# Nanobody mutations at the surface of a Vibrio exonuclease-domain protein

The starting design was a 119-residue nanobody seated against a patch of helices and loops on an exonuclease domain-containing protein from Vibrio. All structures and changes in binding described here were computed, and none was checked by experiment.

Target sequence: MSNKDNYLVIDLEMTCEETTPKGYVPEIIQIGIVELNAQGSLVSEKMLFVKPTINQVSAFCTKLTGVTPKQVKSASPLVMVMNTLVKYGIKNKKLVFWGVDNLQFQNECELKGIDVPISTSIINLSLVHSALMGTNQKIKLNDALKQWGITPEGKAHDALVDAKNTAKLFTKLIGVANNINKQQGE

Starting nanobody: EVQLVESGGGLVQPGGSLRLSCAASGFISRHSVMSWVRQAPGKGLEWVSYINSKNGYINYADSVKGRFTISRDNSKNTLYLQMNSLRAEDTASYYCARLNNYNPDDNVWGQGTLVTVSS

Predicted starting complex, target first:
């Protein structure tokens, strides 16, 4: 079984402030990754902290994300974490995000002079969901899960929790497609 | 093929200074990140500093910021770490690394050089 056929479902948590200062540059501080095979079955779960090099992790950010200054103090900076993500297959596997978190990788790496070796096979599941529901309105992941009869688990805004919940929705959609394929005699 | 050899470690008193060198043999691509990483006795690896070859972007761990300076001499293919105001907590093996974010199998680590800060 080729690892290239697998999905990486990814969520990011970033530095944030209650009142965003002028010129604020958000930085990745946590990455959650759920790997699924081509049939949507769980292969692995990973969580990485990332050391911000511009911002501090504020009390507001900790309250929102659960990520503490202590956790990021001992973490590697983004340049080293990107190296690890390439080993996980971020360059070659199919990527799934709720939204456009892939743009945060691009923007932050460009600012810091880090090469961005991530896959071009990217699924914005938020957009797919909006298209399926016939709406232009963005909804939160937990509301989308409820629309599909999936109970969200864990605390929102934890990167691994959000990646796992995104993967539940994605697996549901794969299951619908599999039923169509069975009916057509695949 | 790239090899990295660190030097300049040794015994130094608190408040003292040392300059570590990391001599590279072979080509260092502009896509490379050069980094110093240390390991205190009985502890895990701790990132110290990096310099990005592409644009010269430099950063430091909070624990060394203001005391340590990373630099390169491209004519000598050598990375440096100037360590000032040394503390007992800086005692560690210091490793030089070249990271290739396009192909981590090409990552290269030196053998390390020991720095002991003790009176």
């Amino acid at each position: 079984m080729s690892n290239k056929d697998n999905y990486l479902v990814i969520d990011l948590e970033m530095t944030c402030e209650e009142t965003t200062p002028k010129g604020y540059v958000p930085e990745i501080i946590q990455i959650g990754i759920v790997e699924l095979n081509a049939q949507g079955s769980l292969v692995s779960e990973k969580m990485l902290f990332v050391k911000p090099t511009i911002n501090q992790v504020s009390a507001f950010c900790t309250k929102l994300t659960g990520v503490t200054p202590k956790q990021v103090k001992s973490a590697s900076p983004l340049v080293m974490v990107m190296n690890t993500l390439v080993k996980y297959g971020i360059k070659n596997k199919k990527l799934v995000f709720w939204g456009v978190d892939n743009l945060q990788f691009q923007n932050e790496c460009e600012l810091k002079g880090i090469d961005v070796p991530i896959s071009t096979s990217i699924i914005n599941l938020s957009l797919v969901h909006s298209a399926l529901m016939g709406t232009n309105q963005k909804i939160k992941l937990n509301d989308a899960l409820k629309q599909w009869g999936i109970t969200p688990e864990g605390k929102a805004h934890d990167a691994l929790v959000d990646a796992k919940n995104t993967a539940k929705l994605f697996t549901k959609l794969i299951g619908v497609a599999n039923n169509i394929n069975k009916q057509q005699g695949e | 093929e790239v090899q990295l050899v660190e030097s300049g470690g040794g015994l130094v008193q608190p408040g003292g200074s040392l300059r570590l060198s990391c001599a590279a043999s072979g080509f260092i691509s502009r896509h490379s990140v050069m980094s110093w990483v240390r390991q205190a006795p009985g502890k895990g690896l701790e990132w110290v500093s990096y310099i990005n070859s592409k644009n010269g972007y430099i950063n430091y761990a909070d624990s060394v910021k203001g005391r340590f300076t990373i630099s390169r001499d491209n004519s000598k293919n050598t990375l440096y770490l100037q360590m000032n105001s040394l503390r007992a907590e800086d005692t560690a093996s210091y490793y030089c690394a070249r990271l290739n974010n396009y192909n981590p199998d090409d990552n290269v680590w030196g053998q390390g050089t020991l720095v002991t800060v003790s009176s």

Residues are numbered sequentially along each chain, not by an antibody scheme. The nanobody's third binding loop, CDR3, lay along the target helix bearing Val79, Met80, Asn83, Val86 and Lys87. Its second, CDR2, met the target stretch from Lys112 to Asp115, while framework residue Trp47 rested against target Lys51, Pro77 and Met80.

Every mutation was made in the nanobody. Each design was built from, and compared with, the best one so far, called the reference.

## Design 1

With His31 to Leu, Asn52 to Thr and Asn100 to Asp, predicted affinity increased. In CDR1, Leu31 lay against target Asp115, to which histidine had hydrogen-bonded. In CDR2, Thr52 still touched target Gly113 but lost the hydrogen bond to its backbone. In CDR3, Asp100 kept a main-chain bond to target Asn83.

These contacts do not explain the gain, and no single mutation can be credited. All three were carried forward.

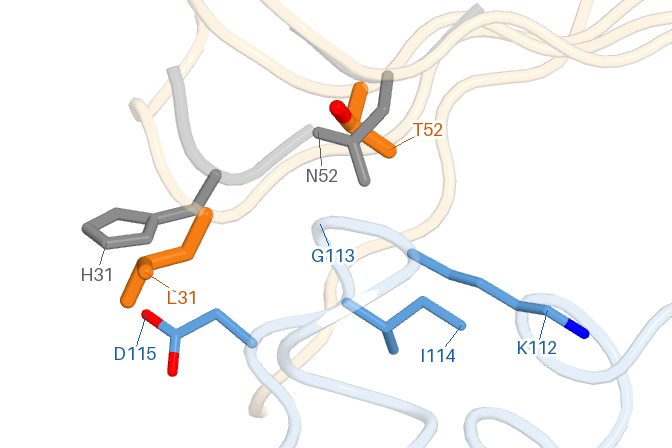
Asn52 to Thr and His31 to Leu near target Lys112 through Asp115, with old side chains gray, new ones orange and target residues blue. Each close-up shows one of several predicted models, with close polar atoms joined by dashes; a bond that most other predictions lack is treated as absent in the text.

## Design 2

Combining Thr52 to Ile, Asn55 to Thr and Tyr102 to Ile gave a design far inferior by the score. No reliable complex could be modelled. In the reference, Thr52 had touched target Gly113, Asn55 had lacked a steady partner, and Tyr102 had rested on target Pro117 while its backbone bonded to target Lys91. Losing the aromatic ring may have mattered, but the three effects cannot be separated.

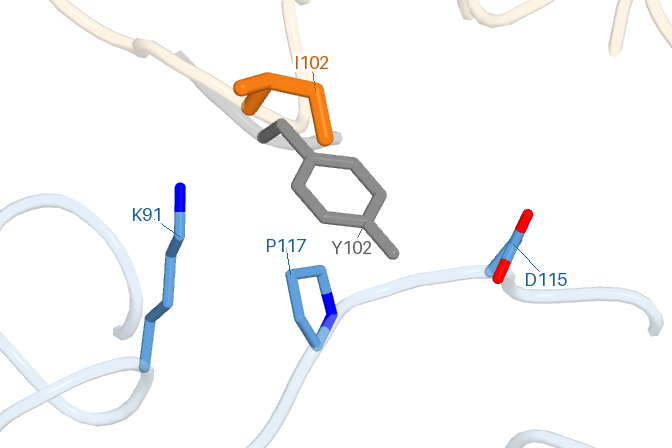
Tyr102 to Ile beside target Lys91, Asp115 and Pro117.

## Design 3

Asp100 to Thr, on its own, sharply decreased predicted affinity and left the nanobody's placement uncertain. Asp100 had bonded to target Asn83 through its backbone, which threonine could in principle also do. The side chain may therefore matter indirectly, perhaps by supporting the shape of CDR3.

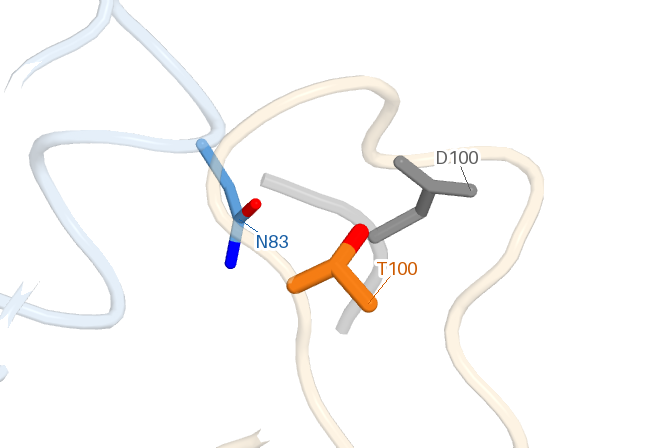
Asp100 to Thr next to target Asn83.

## Design 4

After Asn101 to Gln and Tyr102 to Val, predicted affinity was essentially unchanged. Glutamine, a longer amide, preserved this CDR3 position's hydrogen bond to the backbone of target Asp115 and its packing against target Asp115 and Val116. Val102 only grazed target Val86, Lys91 and Pro117. The tyrosine's contacts thus seemed dispensable, at least alongside Gln101. Neither mutation was kept.

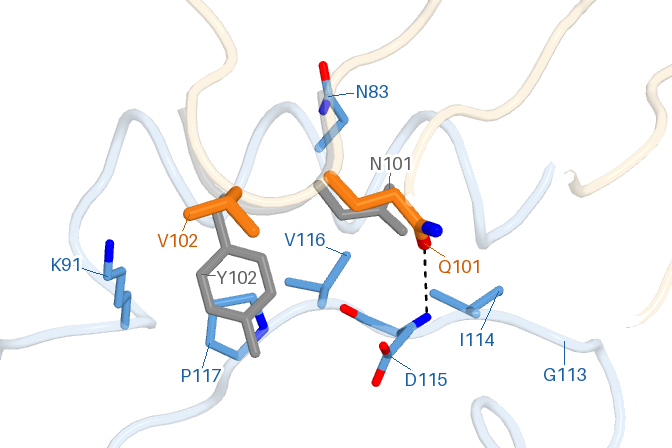
Asn101 to Gln and Tyr102 to Val among target residues including Lys91, Asp115, Val116 and Pro117.

## Design 5

Thr52 to Ile, Asp100 to Leu and Asn101 to Glu together produced a large decrease in predicted affinity. Without a dependable bound structure, only the old contacts offer clues. Asn101 had sat against target Asp115, where glutamate could suffer charge repulsion, and replacing Asp100 had already been costly in design 3.

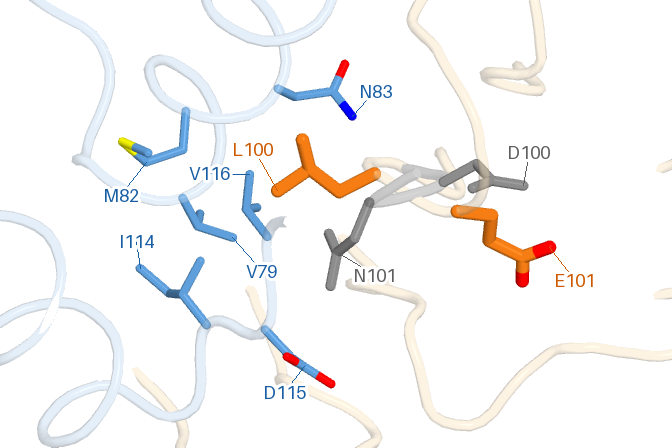
Asn101 to Glu and Asp100 to Leu, overlaid on the reference pose near target Asn83, Asp115 and Val116.

## Design 6

The design carrying Ser53 to Ile was superior by the score and became the reference. Neither side chain at this CDR2 position made steady contact with the target, and neighbouring Thr52 loosened its contact with target Gly113. The interface offers no clear explanation, although a bulkier, branched residue might favor a useful loop conformation.

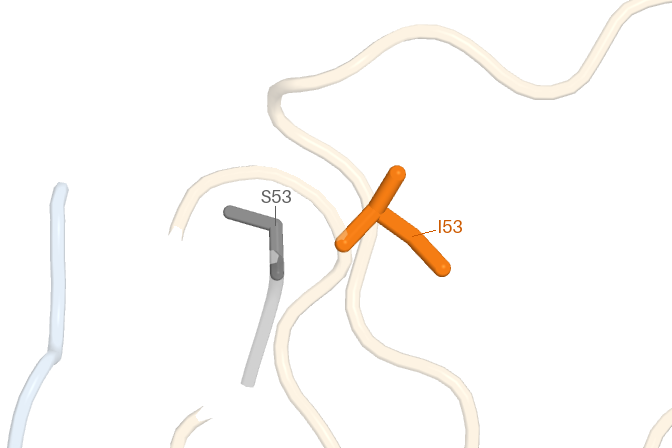
Ser53 to Ile, with no target residue near enough to be drawn.

## Design 7

When Pro104 was changed to Asp, predicted affinity decreased steeply. The proline had nestled against target Asn83, Val86 and Lys87, whereas the variant could not be placed with confidence. Proline restricts the backbone and offers a nonpolar ring, and both may suit CDR3's fit against this helix. Any attraction between aspartate and target Lys87 apparently failed to compensate.

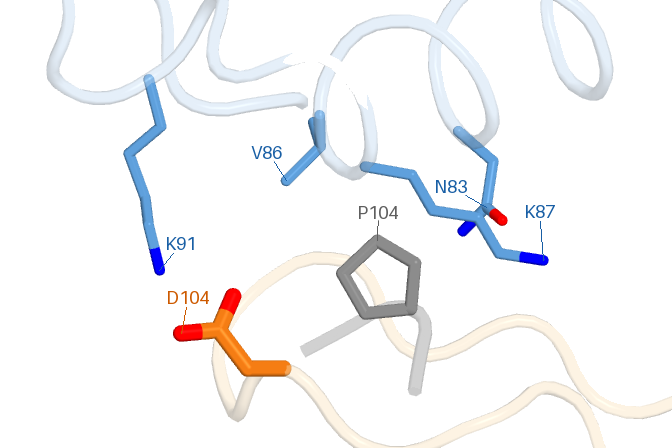
Pro104 to Asp, superimposed on the reference pose beside target Asn83, Val86, Lys87 and Lys91.

## Design 8

Asn107 to Ser made the design markedly inferior by the score, with no well-defined binding arrangement. In CDR3, Asn107 had hydrogen-bonded to target Asn83. Serine is polar too, but it is shorter and plausibly could not span the gap.

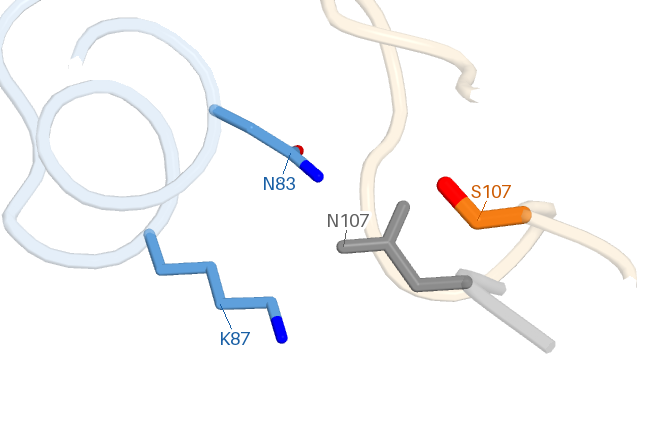
Asn107 to Ser near target Asn83 and Lys87.

## Design 9

With Lys54 to Arg, predicted affinity decreased greatly. The lysine in CDR2 had formed a salt bridge with target Asp115. Arginine merely brushed that residue and target Gly113, although Thr52 regained its packing on the latter. Since the charge was conserved, the likely difficulty was positioning arginine's broad, flat end group in this version of the loop.

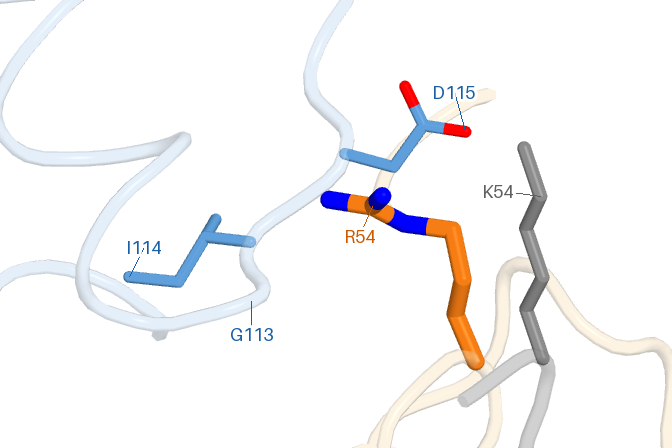
Lys54 to Arg facing target Gly113, Ile114 and Asp115.

## Design 10

Pairing Thr52 to Asn with Lys54 to Arg increased predicted affinity. Where threonine had scarcely reached target Gly113, the restored Asn52 hydrogen-bonded to its backbone and to target Asp115. Arg54 took over the lysine's salt bridge to that same aspartate.

Only position 52 distinguished this design from design 9, so asparagine accounted for the difference between them. Its amide probably helped hold the loop where arginine could engage. Both mutations entered the reference.

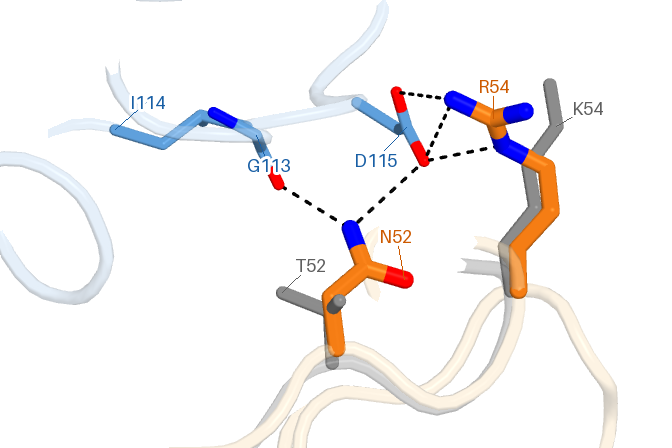
Thr52 to Asn and Lys54 to Arg beside target Gly113, Ile114 and Asp115.

## Design 11

Asn103 to Trp proved far inferior by the score. Both side chains at this CDR3 position made only glancing contact with target Lys91, so the large ring added no substantial packing of its own. The contacts leave the size of the loss unexplained.

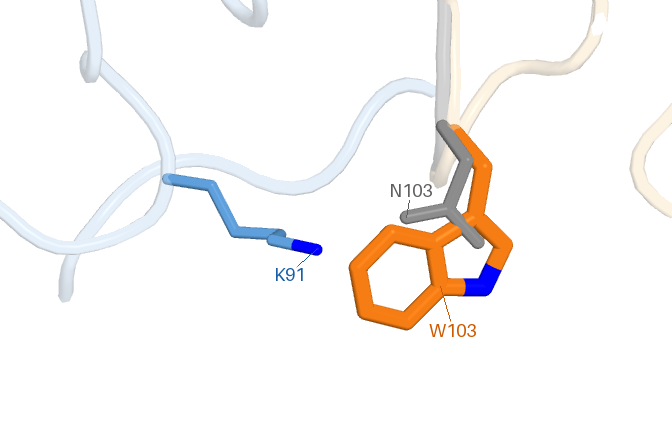
Asn103 to Trp near target Lys91.

## Design 12

Changing Asn52 to Ile strongly decreased predicted affinity. Isoleucine's side chain cannot form hydrogen bonds, and the bonds to target Gly113 and Asp115 gave way to faint contact with target Lys112 through Ile114. Nanobody Tyr50 also lost its bond to the backbone of target Lys112. Despite some new contacts elsewhere, the result supported a need for the amide when Arg54 was present.

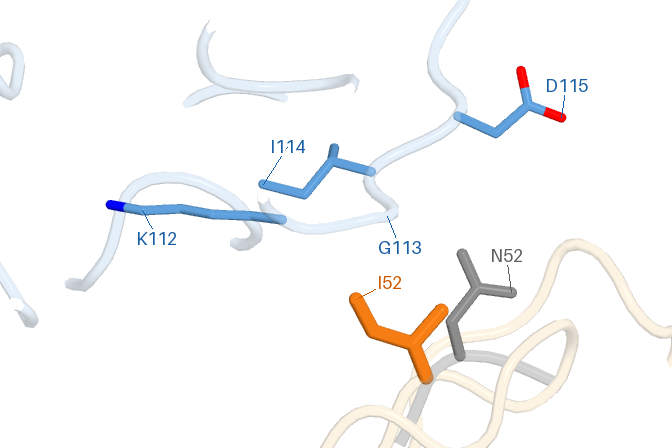
Asn52 to Ile alongside target Lys112, Gly113, Ile114 and Asp115.

## Design 13

A design with Arg54 to Lys and Tyr102 to Val was inferior by the score, and by a wide margin. Lys54 retained the salt bridge to target Asp115, while Val102 lost the backbone bond to target Lys91 and the packing on target Pro117. That casts suspicion on valine, but it had been tolerated in design 4, so neither mutation can be blamed alone.

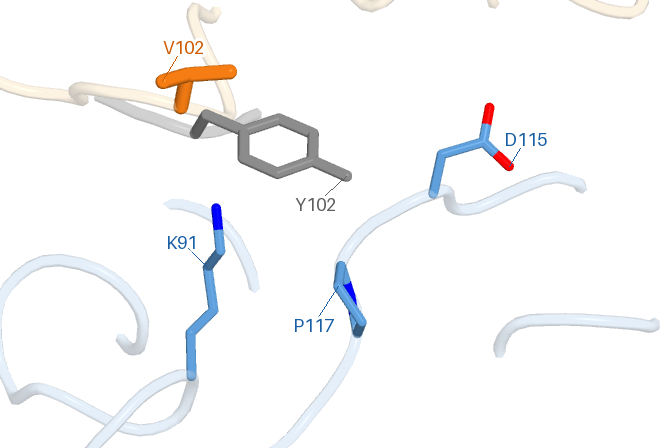
Tyr102 to Val with target Lys91, Asp115 and Pro117.

## Design 14

Leu99 to Lys with Pro104 to Gln decreased predicted affinity severely, and no trustworthy complex emerged. Leu99 had leaned on target Met80, and Pro104 on target Asn83, Val86 and Lys87. Both mutations put polar groups where CDR3 had presented nonpolar surface to the helix, probably a poor exchange.

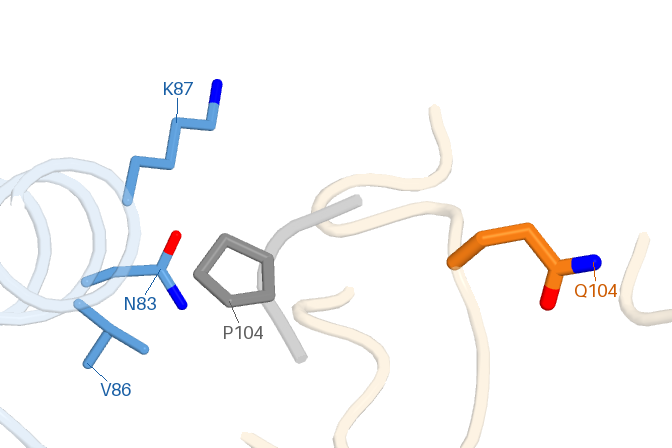
Pro104 to Gln, placed on the reference pose by target Asn83, Val86 and Lys87.

## Design 15

Tyr57 to Met, Asp100 to His and Pro104 to Glu yielded a design greatly inferior by the score, whose binding position was unresolved. In CDR2, the Tyr57 ring had covered target Lys112 and Gly113. Its importance remained unclear, because the other two mutations struck positions already found to be sensitive.

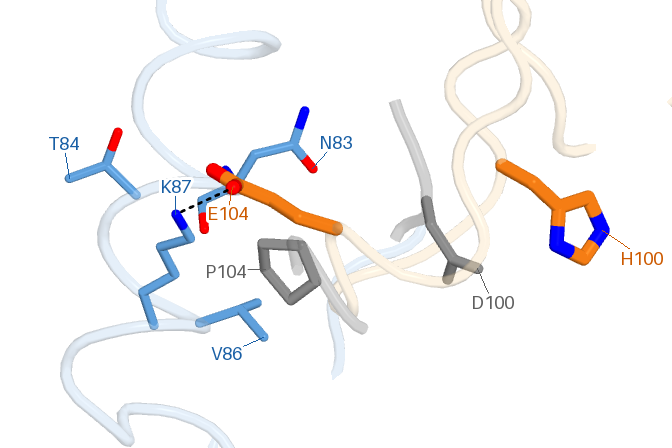
Pro104 to Glu and Asp100 to His near target Asn83, Thr84, Val86 and Lys87.

## Design 16

Following Asn59 to Ser and Asp100 to Met, predicted affinity decreased substantially. In CDR2, the shorter Ser59 lost the hydrogen bond to target Thr53. Met100 only skimmed target Asn83, without the former backbone bond, and nanobody Asn52 lost its bond to target Asp115. A new bond from nanobody Asn101 to target Asn83 apparently could not offset these losses.

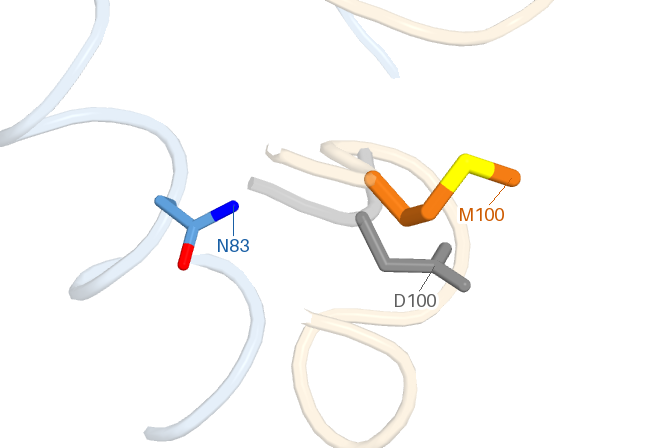
Asp100 to Met beside target Asn83.

## The highest-ranked design

Design 10 ranked highest in the series and was far superior to the start by the score. It differed from the start by His31 to Leu, Ser53 to Ile, Lys54 to Arg and Asn100 to Asp, and its interface was modelled with confidence.

Final nanobody: EVQLVESGGGLVQPGGSLRLSCAASGFISRLSVMSWVRQAPGKGLEWVSYINIRNGYINYADSVKGRFTISRDNSKNTLYLQMNSLRAEDTASYYCARLDNYNPDDNVWGQGTLVTVSS

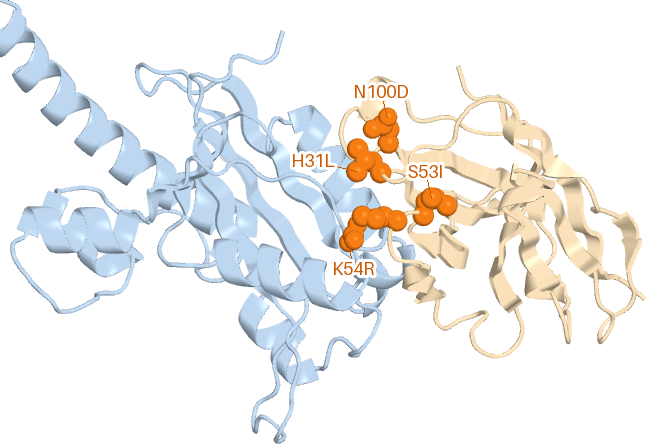
The whole final complex, with the target pale blue, the nanobody pale orange and side chains that differ from the start as orange spheres.

## What this target wants from a binder

Around target Gly113 and Asp115, the predictions favor an amide at nanobody position 52 and a positive charge at 54, with Asn52 and Arg54 the best-ranked pair. Along the target helix, they favor compact, nonpolar Pro104, with Asn107 and the backbone of Asp100 hydrogen-bonding to target Asn83. They also prefer Ile53 to serine in the nanobody, despite its lack of steady target contact.

Other nanobody positions contributed contacts but were never varied alone. Trp47, Tyr50, Tyr57 and Tyr102 supplied aromatic packing, Val33 and Leu99 met the hydrophobic target residues Val79 and Met80, and Asn59 bonded to target Thr53.

The predictions disfavor charged or polar replacements for nanobody Pro104, exchanging Asp100 for threonine or bulkier residues, shortening Asn107, and tryptophan at 103. They also disfavor Arg54 with threonine or isoleucine at 52, so even a charge-preserving mutation should be judged together with its neighbours.